Designing a minibinder against a bacterial GIY-YIG domain

Begin with Glu110. This acidic residue of the target sits in a loop beside the helix that carries Arg104 and Phe105, and the starting binder turns three arginines of its second helix, Arg30, Arg33 and Arg34, toward it. The rest of the site is greasier: Val37, Met39 and Trp52 on strands, Phe94 and Ala97 on a helix, and an edge strand, Asn82 to Val85, that the binder's own first strand pairs with. The target is a GIY-YIG catalytic domain-containing protein from bacteria, a fold best known from DNA-cutting enzymes.

Target sequence: MHDSNAWVDPFGLAPTNPIDRAFLKELLGSNAKNGGVYMFRTIDVRDGVEKWYVGKANNLYSRLRTHLGTGKLDPAKLSTLNVVVLPHGVETDFFKAEANIMKRFEDAGENLANKINSPGCK

The binder is a minibinder of 69 residues, with a short strand followed by three helices.

Starting binder sequence: QARVFTEEEFLEEVRRRLDERLADPNISARERRRLEIYLEIYREFADAVKNGTPYAIVELLFFLILPPN

The structures and every change in binding described here were computed, not measured. Each mutant was made from the best design so far, called the parent, and compared with it.

The first mutant carried P54V/L66Y, two loop changes in the starting design. The pair was predicted to leave the binder's hold on the target looser than the parent's. Pro54 had only brushed the target near Glu91, while Val54 touched Phe94. Leu66 had rested against the target's Met39 and Trp52; Tyr66 kept both and added a hydrogen bond to Asn82. Binder residues Glu7 and Ala56 each lost a contact, with Pro87 and Glu91. The contacts do not explain the result, and the two changes cannot be separated. The parent stayed the starting design.

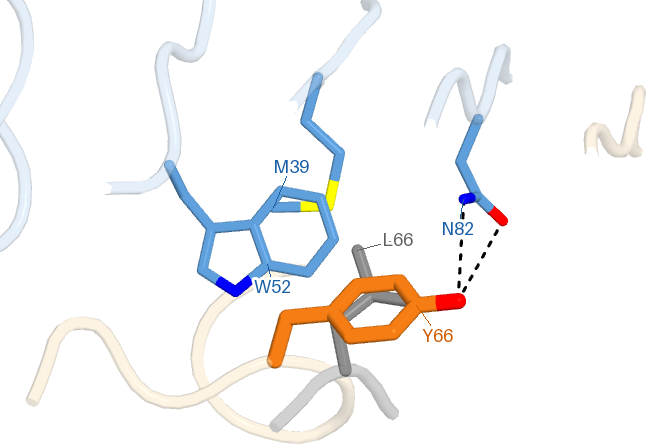
Close-up of L66Y, with the old side chain in gray, the new one in orange and the target's Met39, Trp52 and Asn82 in blue. Here and below, any dashes link polar atoms that lie close in one sampled model; the text goes by what most predictions agree on, which may be fewer bonds.

The second mutant was R34Q, on helix 2 of the binder. After R34Q, the binder was predicted to show parity in affinity with the parent. Arg34 had lain against the target's Glu110, and the uncharged Gln34 still did. Arg30 and Arg33 kept their salt bridges to Glu110, so the charge at 34 was probably spare. The parent was unchanged.

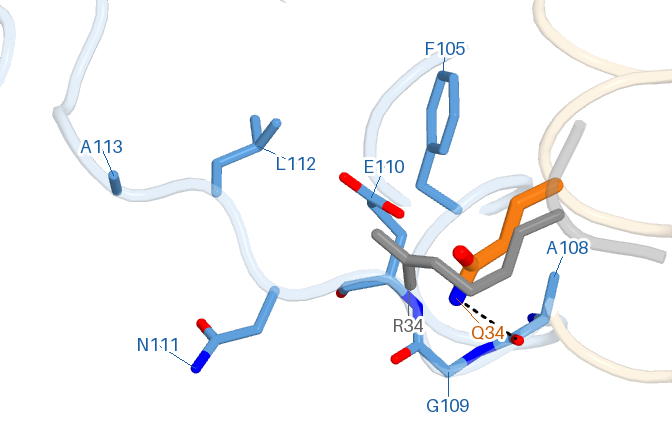
Close-up of R34Q, with the target's Phe105, Glu110 and Asn111 among the residues drawn.

The third mutant was A56N, in the loop before helix 3. Computed for A56N: tighter binding to the target than the parent's. Ala56 had touched Glu91 and Phe94. Asn56 kept Glu91, gave up Phe94, and made a side-chain hydrogen bond to the backbone of the target's Asp93. That bond, which alanine cannot make, is a likely reason for the gain, though the whole pose also shifted and Arg34 picked up a hydrogen bond to the backbone of Asn111. A56N was carried forward, and this mutant became the parent.

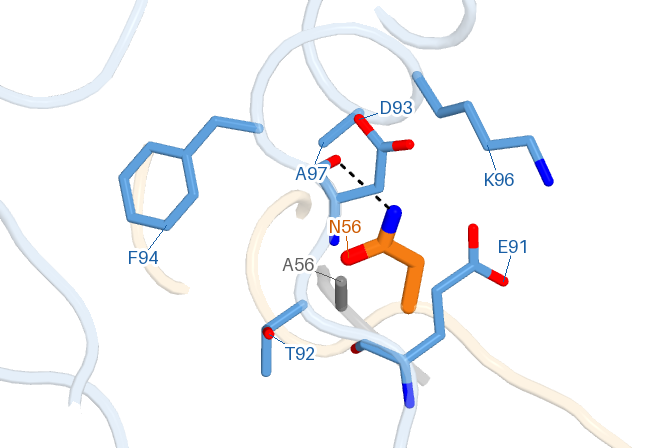
Close-up of A56N, with the target's Glu91, Asp93 and Phe94 among the residues drawn.

Q1D/N56D came next. The pair was predicted to leave the hold of the binder on the target as it was in the parent. Residue 1 of the binder lay loosely near the target's Ser79 with either side chain. Asp56 exchanged Asn56's contact with Glu91 for one with Thr92, but kept the hydrogen bond to the backbone of Asp93. Keeping that bond may be why so little changed. The parent stayed the same.

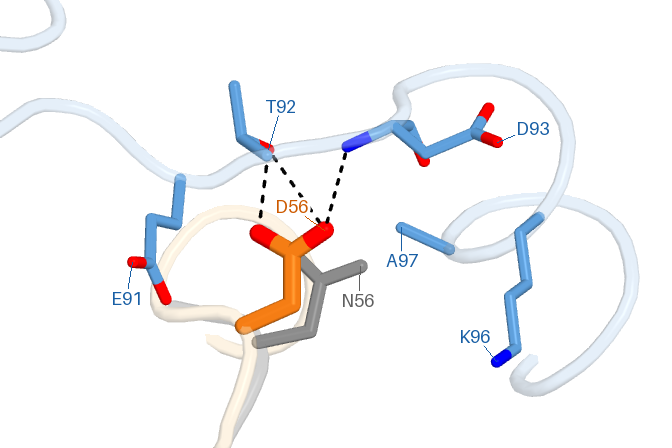
Close-up of N56D, with the target's Glu91, Thr92 and Asp93 among the residues drawn.

F10N changed a residue on helix 1 of the binder. After F10N, the binder was predicted to show a loss in affinity relative to the parent. Phe10 had rested against Val84 on the target's edge strand, and Asn10 still touched it. The likely cost was chemical: a small polar group replaced an aromatic ring beside a greasy valine. New contacts from Asn56 to Ala97 and from Ile57 to Val37 did not make up for it. The parent was kept.

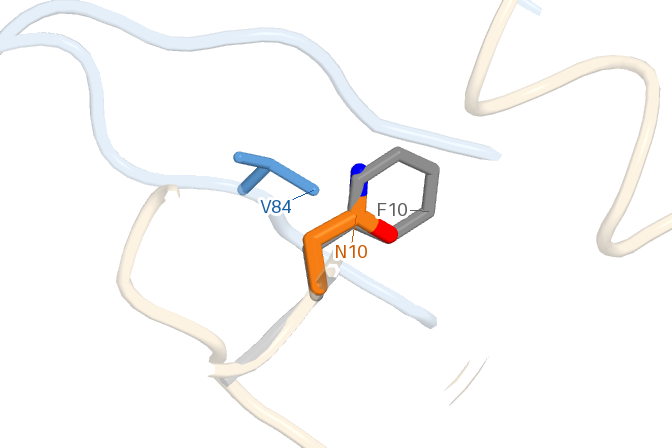
Close-up of F10N, with the target's Val84.

Y38E/L61R joined a change on helix 2 to one on helix 3. Computed for Y38E/L61R: weaker binding to the target than the parent's. Tyr38 had lain against the target's Phe105, which Glu38 hardly reached. Leu61 had covered Val37 and Met39; Arg61 left both for Val54 and a side-chain hydrogen bond to the backbone of Asn117. Putting charge where two uncharged side chains had met greasy residues probably hurt, but this mutant cannot say which change mattered more. The parent stood.

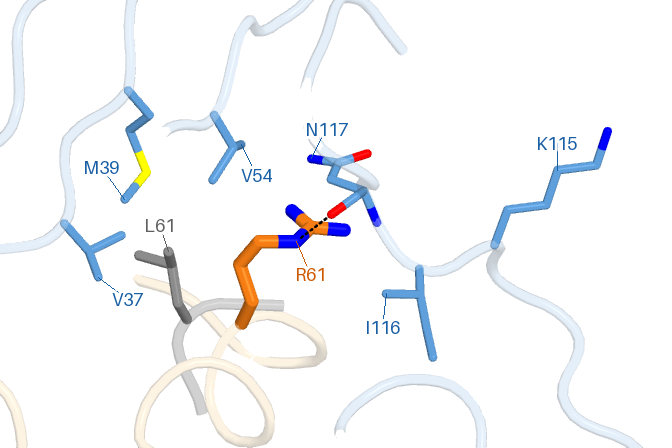
Close-up of L61R, with the target's Val37, Met39, Val54 and Asn117 among the residues drawn.

R33E/L61M was tried on the same two helices. The pair was predicted to leave the binder holding the target as it had in the parent. Arg33 had made a salt bridge to the target's Glu110, and Glu33 made no steady contact. Meanwhile Arg34 formed a salt bridge to Glu110 and Tyr38 a hydrogen bond to it, which may have covered the loss. Met61, still greasy, kept Val37 and Met39 and added Tyr38 and Val84 of the target. The parent did not change.

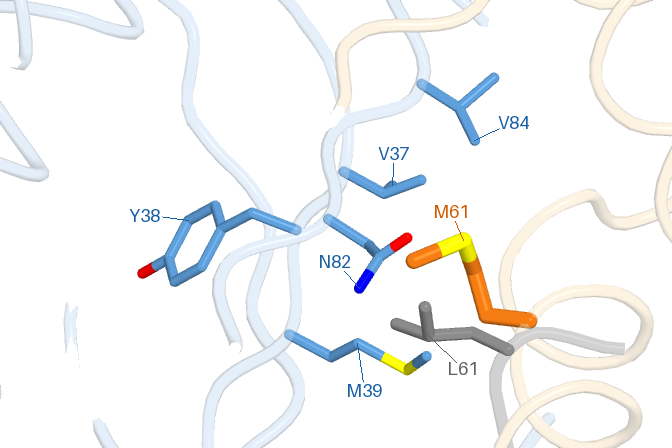
Close-up of L61M, with the target's Val37, Tyr38, Met39, Asn82 and Val84.

F5Q/F62V altered two phenylalanines of the binder. After F5Q/F62V, the binder was predicted to show a loss in affinity relative to the parent. Gln5 kept the backbone hydrogen bonds to Val83 and Val85 but lost the ring's contact with Asn82 and Val84. Phe62 had reached Phe94, Ala97, Glu98 and Ile116; the smaller Val62 touched only Ile101. Lost greasy surface is the probable cause, with the two shares unknown. The parent remained in place.

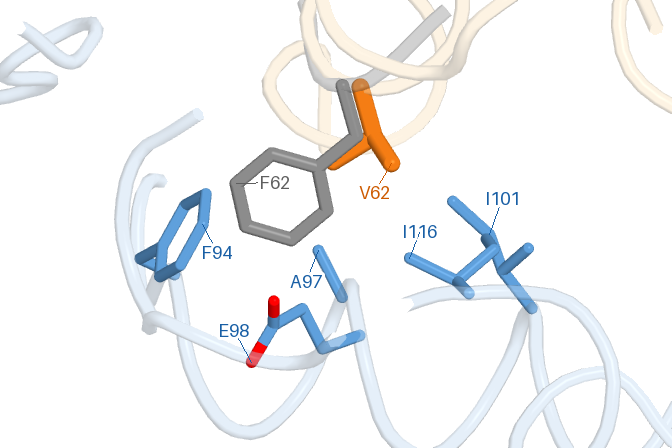
Close-up of F62V, with the target's Phe94, Ala97, Glu98, Ile101 and Ile116.

L64F swapped one greasy side chain for another on helix 3. Computed for L64F: binding to the target unaltered from the parent's. Leu64 had rested against the target's Met39, and so did Phe64. Both are nonpolar, which probably suits Met39 equally well. A new salt bridge between the binder's Glu40 and the target's Arg104 brought no predicted gain. The parent was retained.

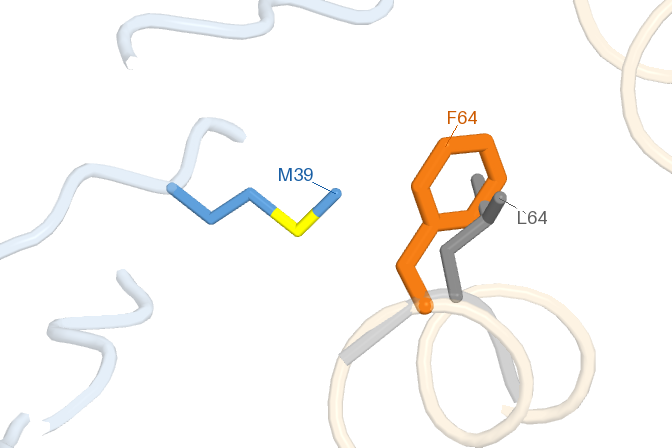
Close-up of L64F, with the target's Met39.

F5I/Y55E paired a strand change with a loop change. The two were predicted to leave the binder's hold looser than the parent's. Ile5 kept its backbone hydrogen bonds to Val83 and Val85 and its contact with Val84, but lost Asn82. Tyr55 had lain against the target's Val90, while Glu55 sat only loosely near Glu91 and Ala97. The pose moved, and Asn56 lost both Glu91 and its hydrogen bond to the backbone of Asp93. Losing that bond may account for part of the drop. The parent was not replaced.

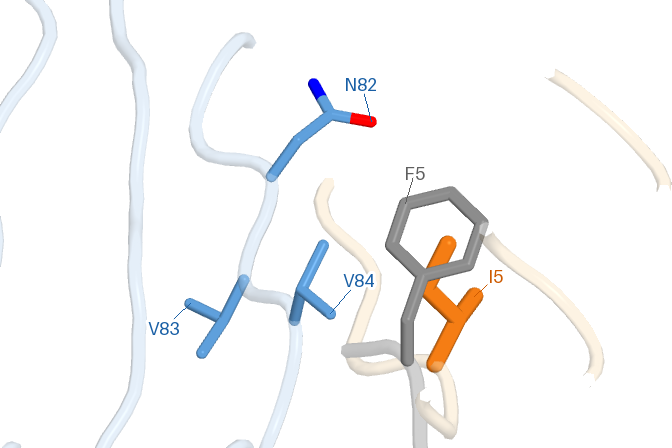
Close-up of F5I, with the target's Asn82, Val83 and Val84.

A2L/L61I enlarged the side chain at position 2 and reshaped the one at 61. After A2L/L61I, the binder was predicted to show a loss in affinity relative to the parent. Ala2 had nestled against the target's Phe23, Leu27 and Ser79 and made a backbone hydrogen bond with Ser79; Leu2 held none of these. Ile61 kept Val37 and Met39 and gained Val84. The bulkier side chain at 2 may not have fitted, though the pairing leaves this open. The parent carried on.

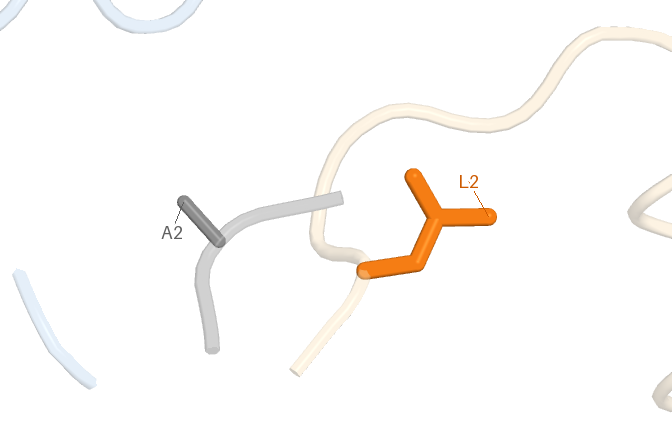
Close-up of A2L, with the old binder laid onto the new pose and no target residue close enough to be drawn.

R30Y removed one of the arginines facing Glu110. Computed for R30Y: binding to the target unaltered from the parent's. Arg30 had made a salt bridge to Glu110 and a side-chain hydrogen bond to the backbone of Asn111, and Tyr30 only grazed both residues. Arg34 also lost its hydrogen bond to Asn111. Arg33 still bridged Glu110, so the acid probably remained well enough served. The parent was the same as before.

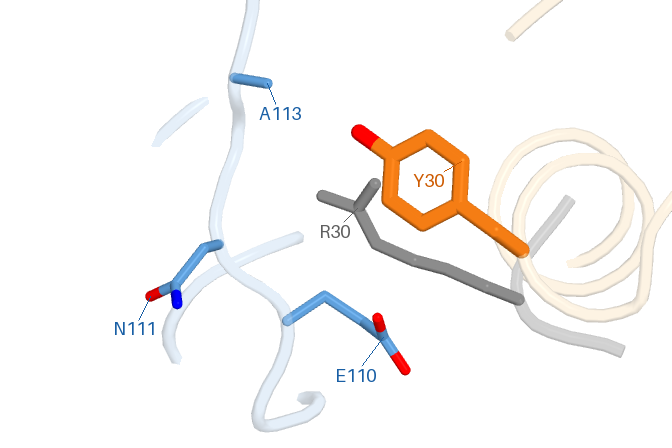
Close-up of R30Y, with the target's Glu110, Asn111 and Ala113.

I37R put a charge into the middle of helix 2. It was predicted to leave the hold on the target as it was in the parent. Ile37 had touched Phe105, Ala108 and Glu110 of the target; Arg37 kept only Ala108. The pose shifted, and Arg33 lost its salt bridge to Glu110, while Tyr38 gained a hydrogen bond to Glu110 and Asn56 one to the backbone of Ala97. Gains and losses may have cancelled. The parent held its place.

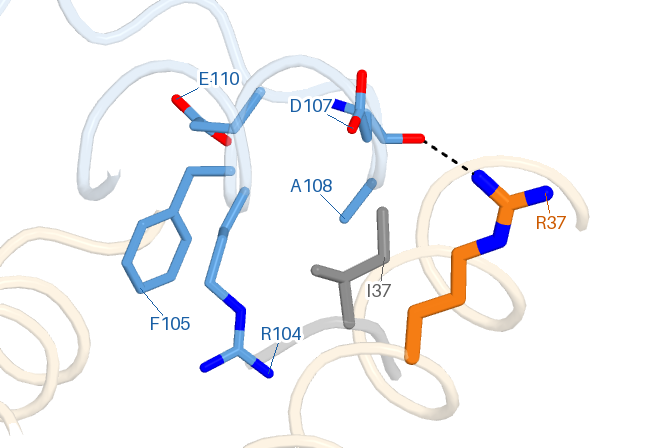
Close-up of I37R, with the target's Arg104, Phe105, Ala108 and Glu110 among the residues drawn.

R3L/I65L changed the first strand and the third helix. After R3L/I65L, the binder was predicted to show a loss in affinity relative to the parent. Residue 3 kept its backbone hydrogen bonds to the target's Leu81 and Val83. Ile65 had reached Met39, Trp52, Val54 and Lys122, and Leu65 kept only the first two. That lost contact is a plausible cause, but the changes were not tested apart. The parent was left as it was.

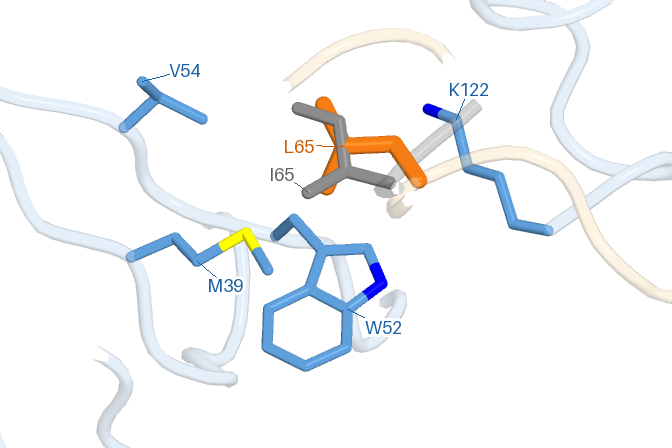
Close-up of I65L, with the target's Met39, Trp52, Val54 and Lys122.

V58I added a little bulk on helix 3. Computed for V58I: binding to the target unaltered from the parent's. Val58 had touched Thr92, Phe94 and Ala97 of the target. Ile58 kept all three and added Val37. The two side chains are alike in their chemistry, which probably explains the small effect. The parent stayed put.

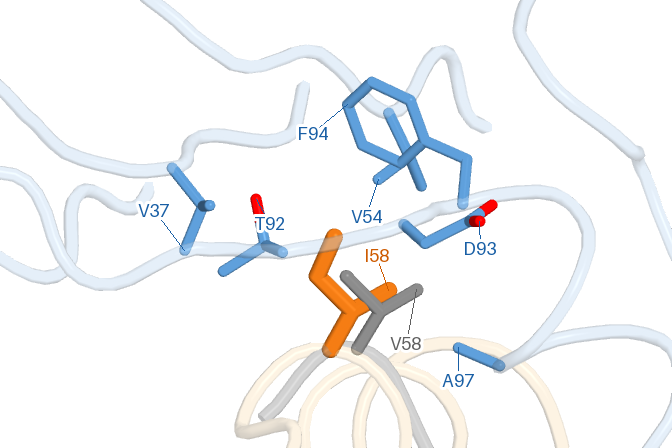
Close-up of V58I, with the target's Val37, Thr92, Phe94 and Ala97 among the residues drawn.

E7K/R30H changed charges on helices 1 and 2. The pair was predicted to leave the binder's hold as it was in the parent. Glu7 had lain loosely near Val85, Leu86 and Pro87 of the target, and Lys7 was just as loose near Val84 and Val85. His30 gave up Arg30's salt bridge but kept a hydrogen bond to Glu110. With position 7 so lightly engaged, reversing its charge probably mattered little. The parent was again retained.

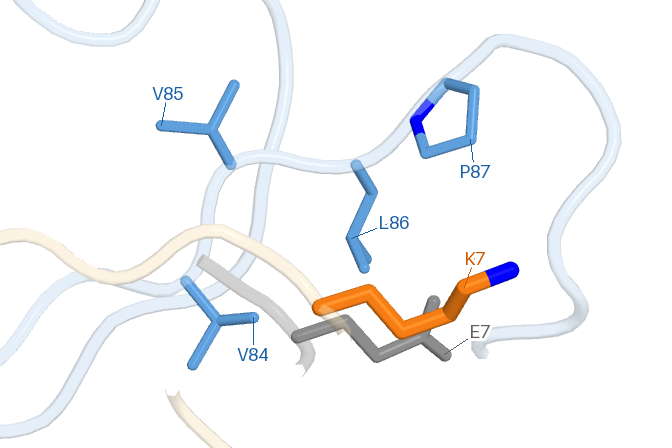
Close-up of E7K, with the target's Val84, Val85, Leu86 and Pro87.

F10Q returned to the phenylalanine of helix 1. After F10Q, the binder was predicted to show a large loss in affinity relative to the parent. Gln10 still touched the target's Val84, as Phe10 had, and Asn56 gained Ala97. As with Asn10, a polar side chain in place of the ring is the likely fault, but the contacts do not show why this loss was so large. The parent survived.

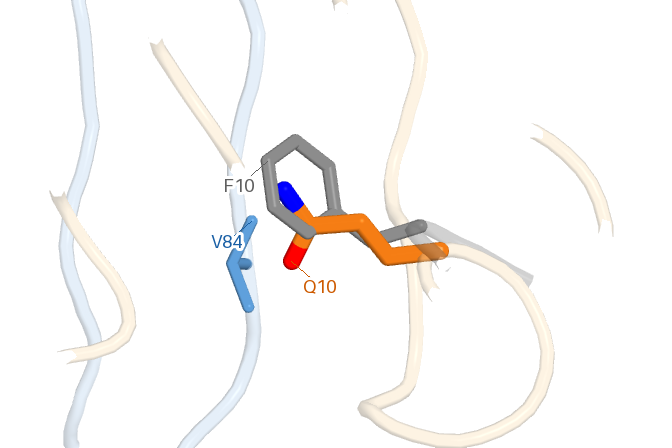
Close-up of F10Q, with the target's Val84.

L61R was then made alone. Computed for L61R: weaker binding to the target than the parent's. Arg61 made a salt bridge to the target's Glu98 and a hydrogen bond to Ser118, yet it gave up Val37 and Met39, and Phe62 lost Ala97 and Glu98. The new polar contacts probably did not repay the greasy ones. Since L61R was harmful by itself, Y38E need not have caused the earlier loss. The parent was not changed.

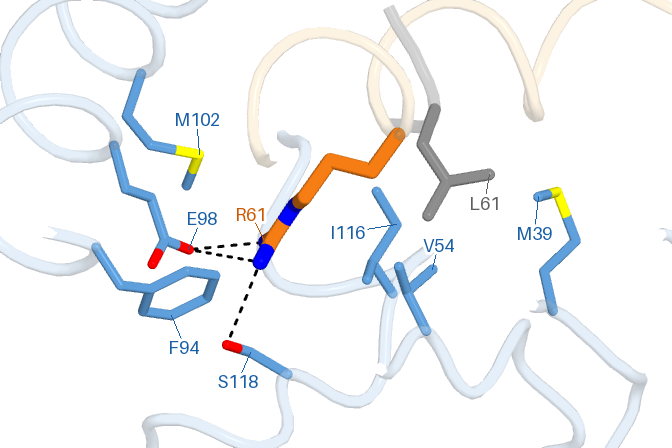
Close-up of L61R, with the target's Met39, Val54, Glu98 and Ser118 among the residues drawn.

I41L/L66F combined a subtle change on helix 2 with a larger one near the end of the chain. The pair was predicted to leave the binder's hold on the target tighter than the parent's. Leu41 touched Arg104, just as Ile41 had. Leu66 had reached only Ile116, whereas Phe66 covered Asn114, Ile116 and Lys122. Arg34 also gained a salt bridge to Glu110. The broader reach of the aromatic ring may have helped, but neither change was isolated. Both were carried forward.

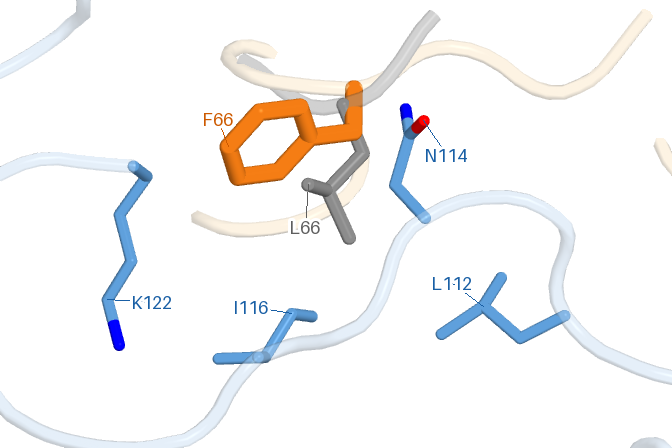
Close-up of L66F, with the target's Leu112, Asn114, Ile116 and Lys122.

That mutant is the best design overall. It differs from the start by A56N, I41L and L66F, and is predicted to bind more tightly than the start.

Final binder sequence: QARVFTEEEFLEEVRRRLDERLADPNISARERRRLEIYLELYREFADAVKNGTPYNIVELLFFLIFPPN

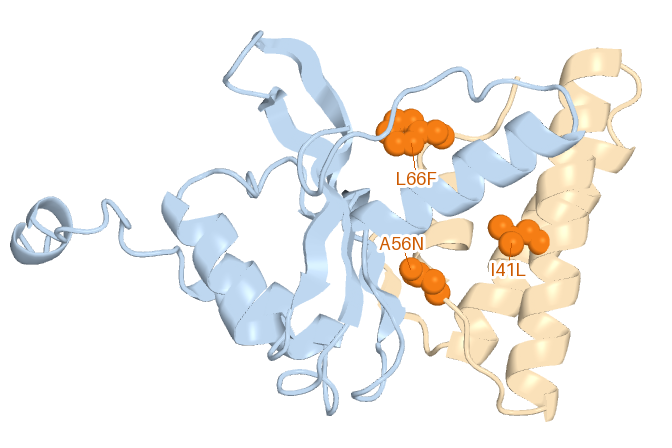
The whole final complex, with the target in pale blue, the binder in pale orange and the side chains that differ from the start shown as orange spheres.

What does this target want from a binder? The predictions favor a first strand that pairs through its backbone with Ser79, Leu81, Val83 and Val85, with a small residue at position 2, though the larger leucine there was tested only alongside another change. They favor an aromatic ring at position 10 against Val84, since both polar replacements lost predicted affinity. At position 56 they favor a side chain that can hydrogen-bond to the backbone of Asp93: asparagine was predicted to improve on alanine, and aspartate, tried with Q1D, did about as well.

On the third helix, position 61 should stay greasy to cover Val37 and Met39, and arginine should be avoided there even when it finds an acid to pair with. Phe62 and Ile65 look worth keeping, with more doubt, because their replacements came in pairs. Positions 58 and 64 accepted another greasy side chain without predicted gain. Phenylalanine at 66 looks promising beside Ile116 and Lys122, though it arrived together with I41L.

Glu110 calls for positive charge nearby, but not for every arginine at once: changes at 30, 33 and 34 were each tolerated in the predictions while other binder residues still served the acid. Removing all three was never tried, so the safe course is to keep at least one or two.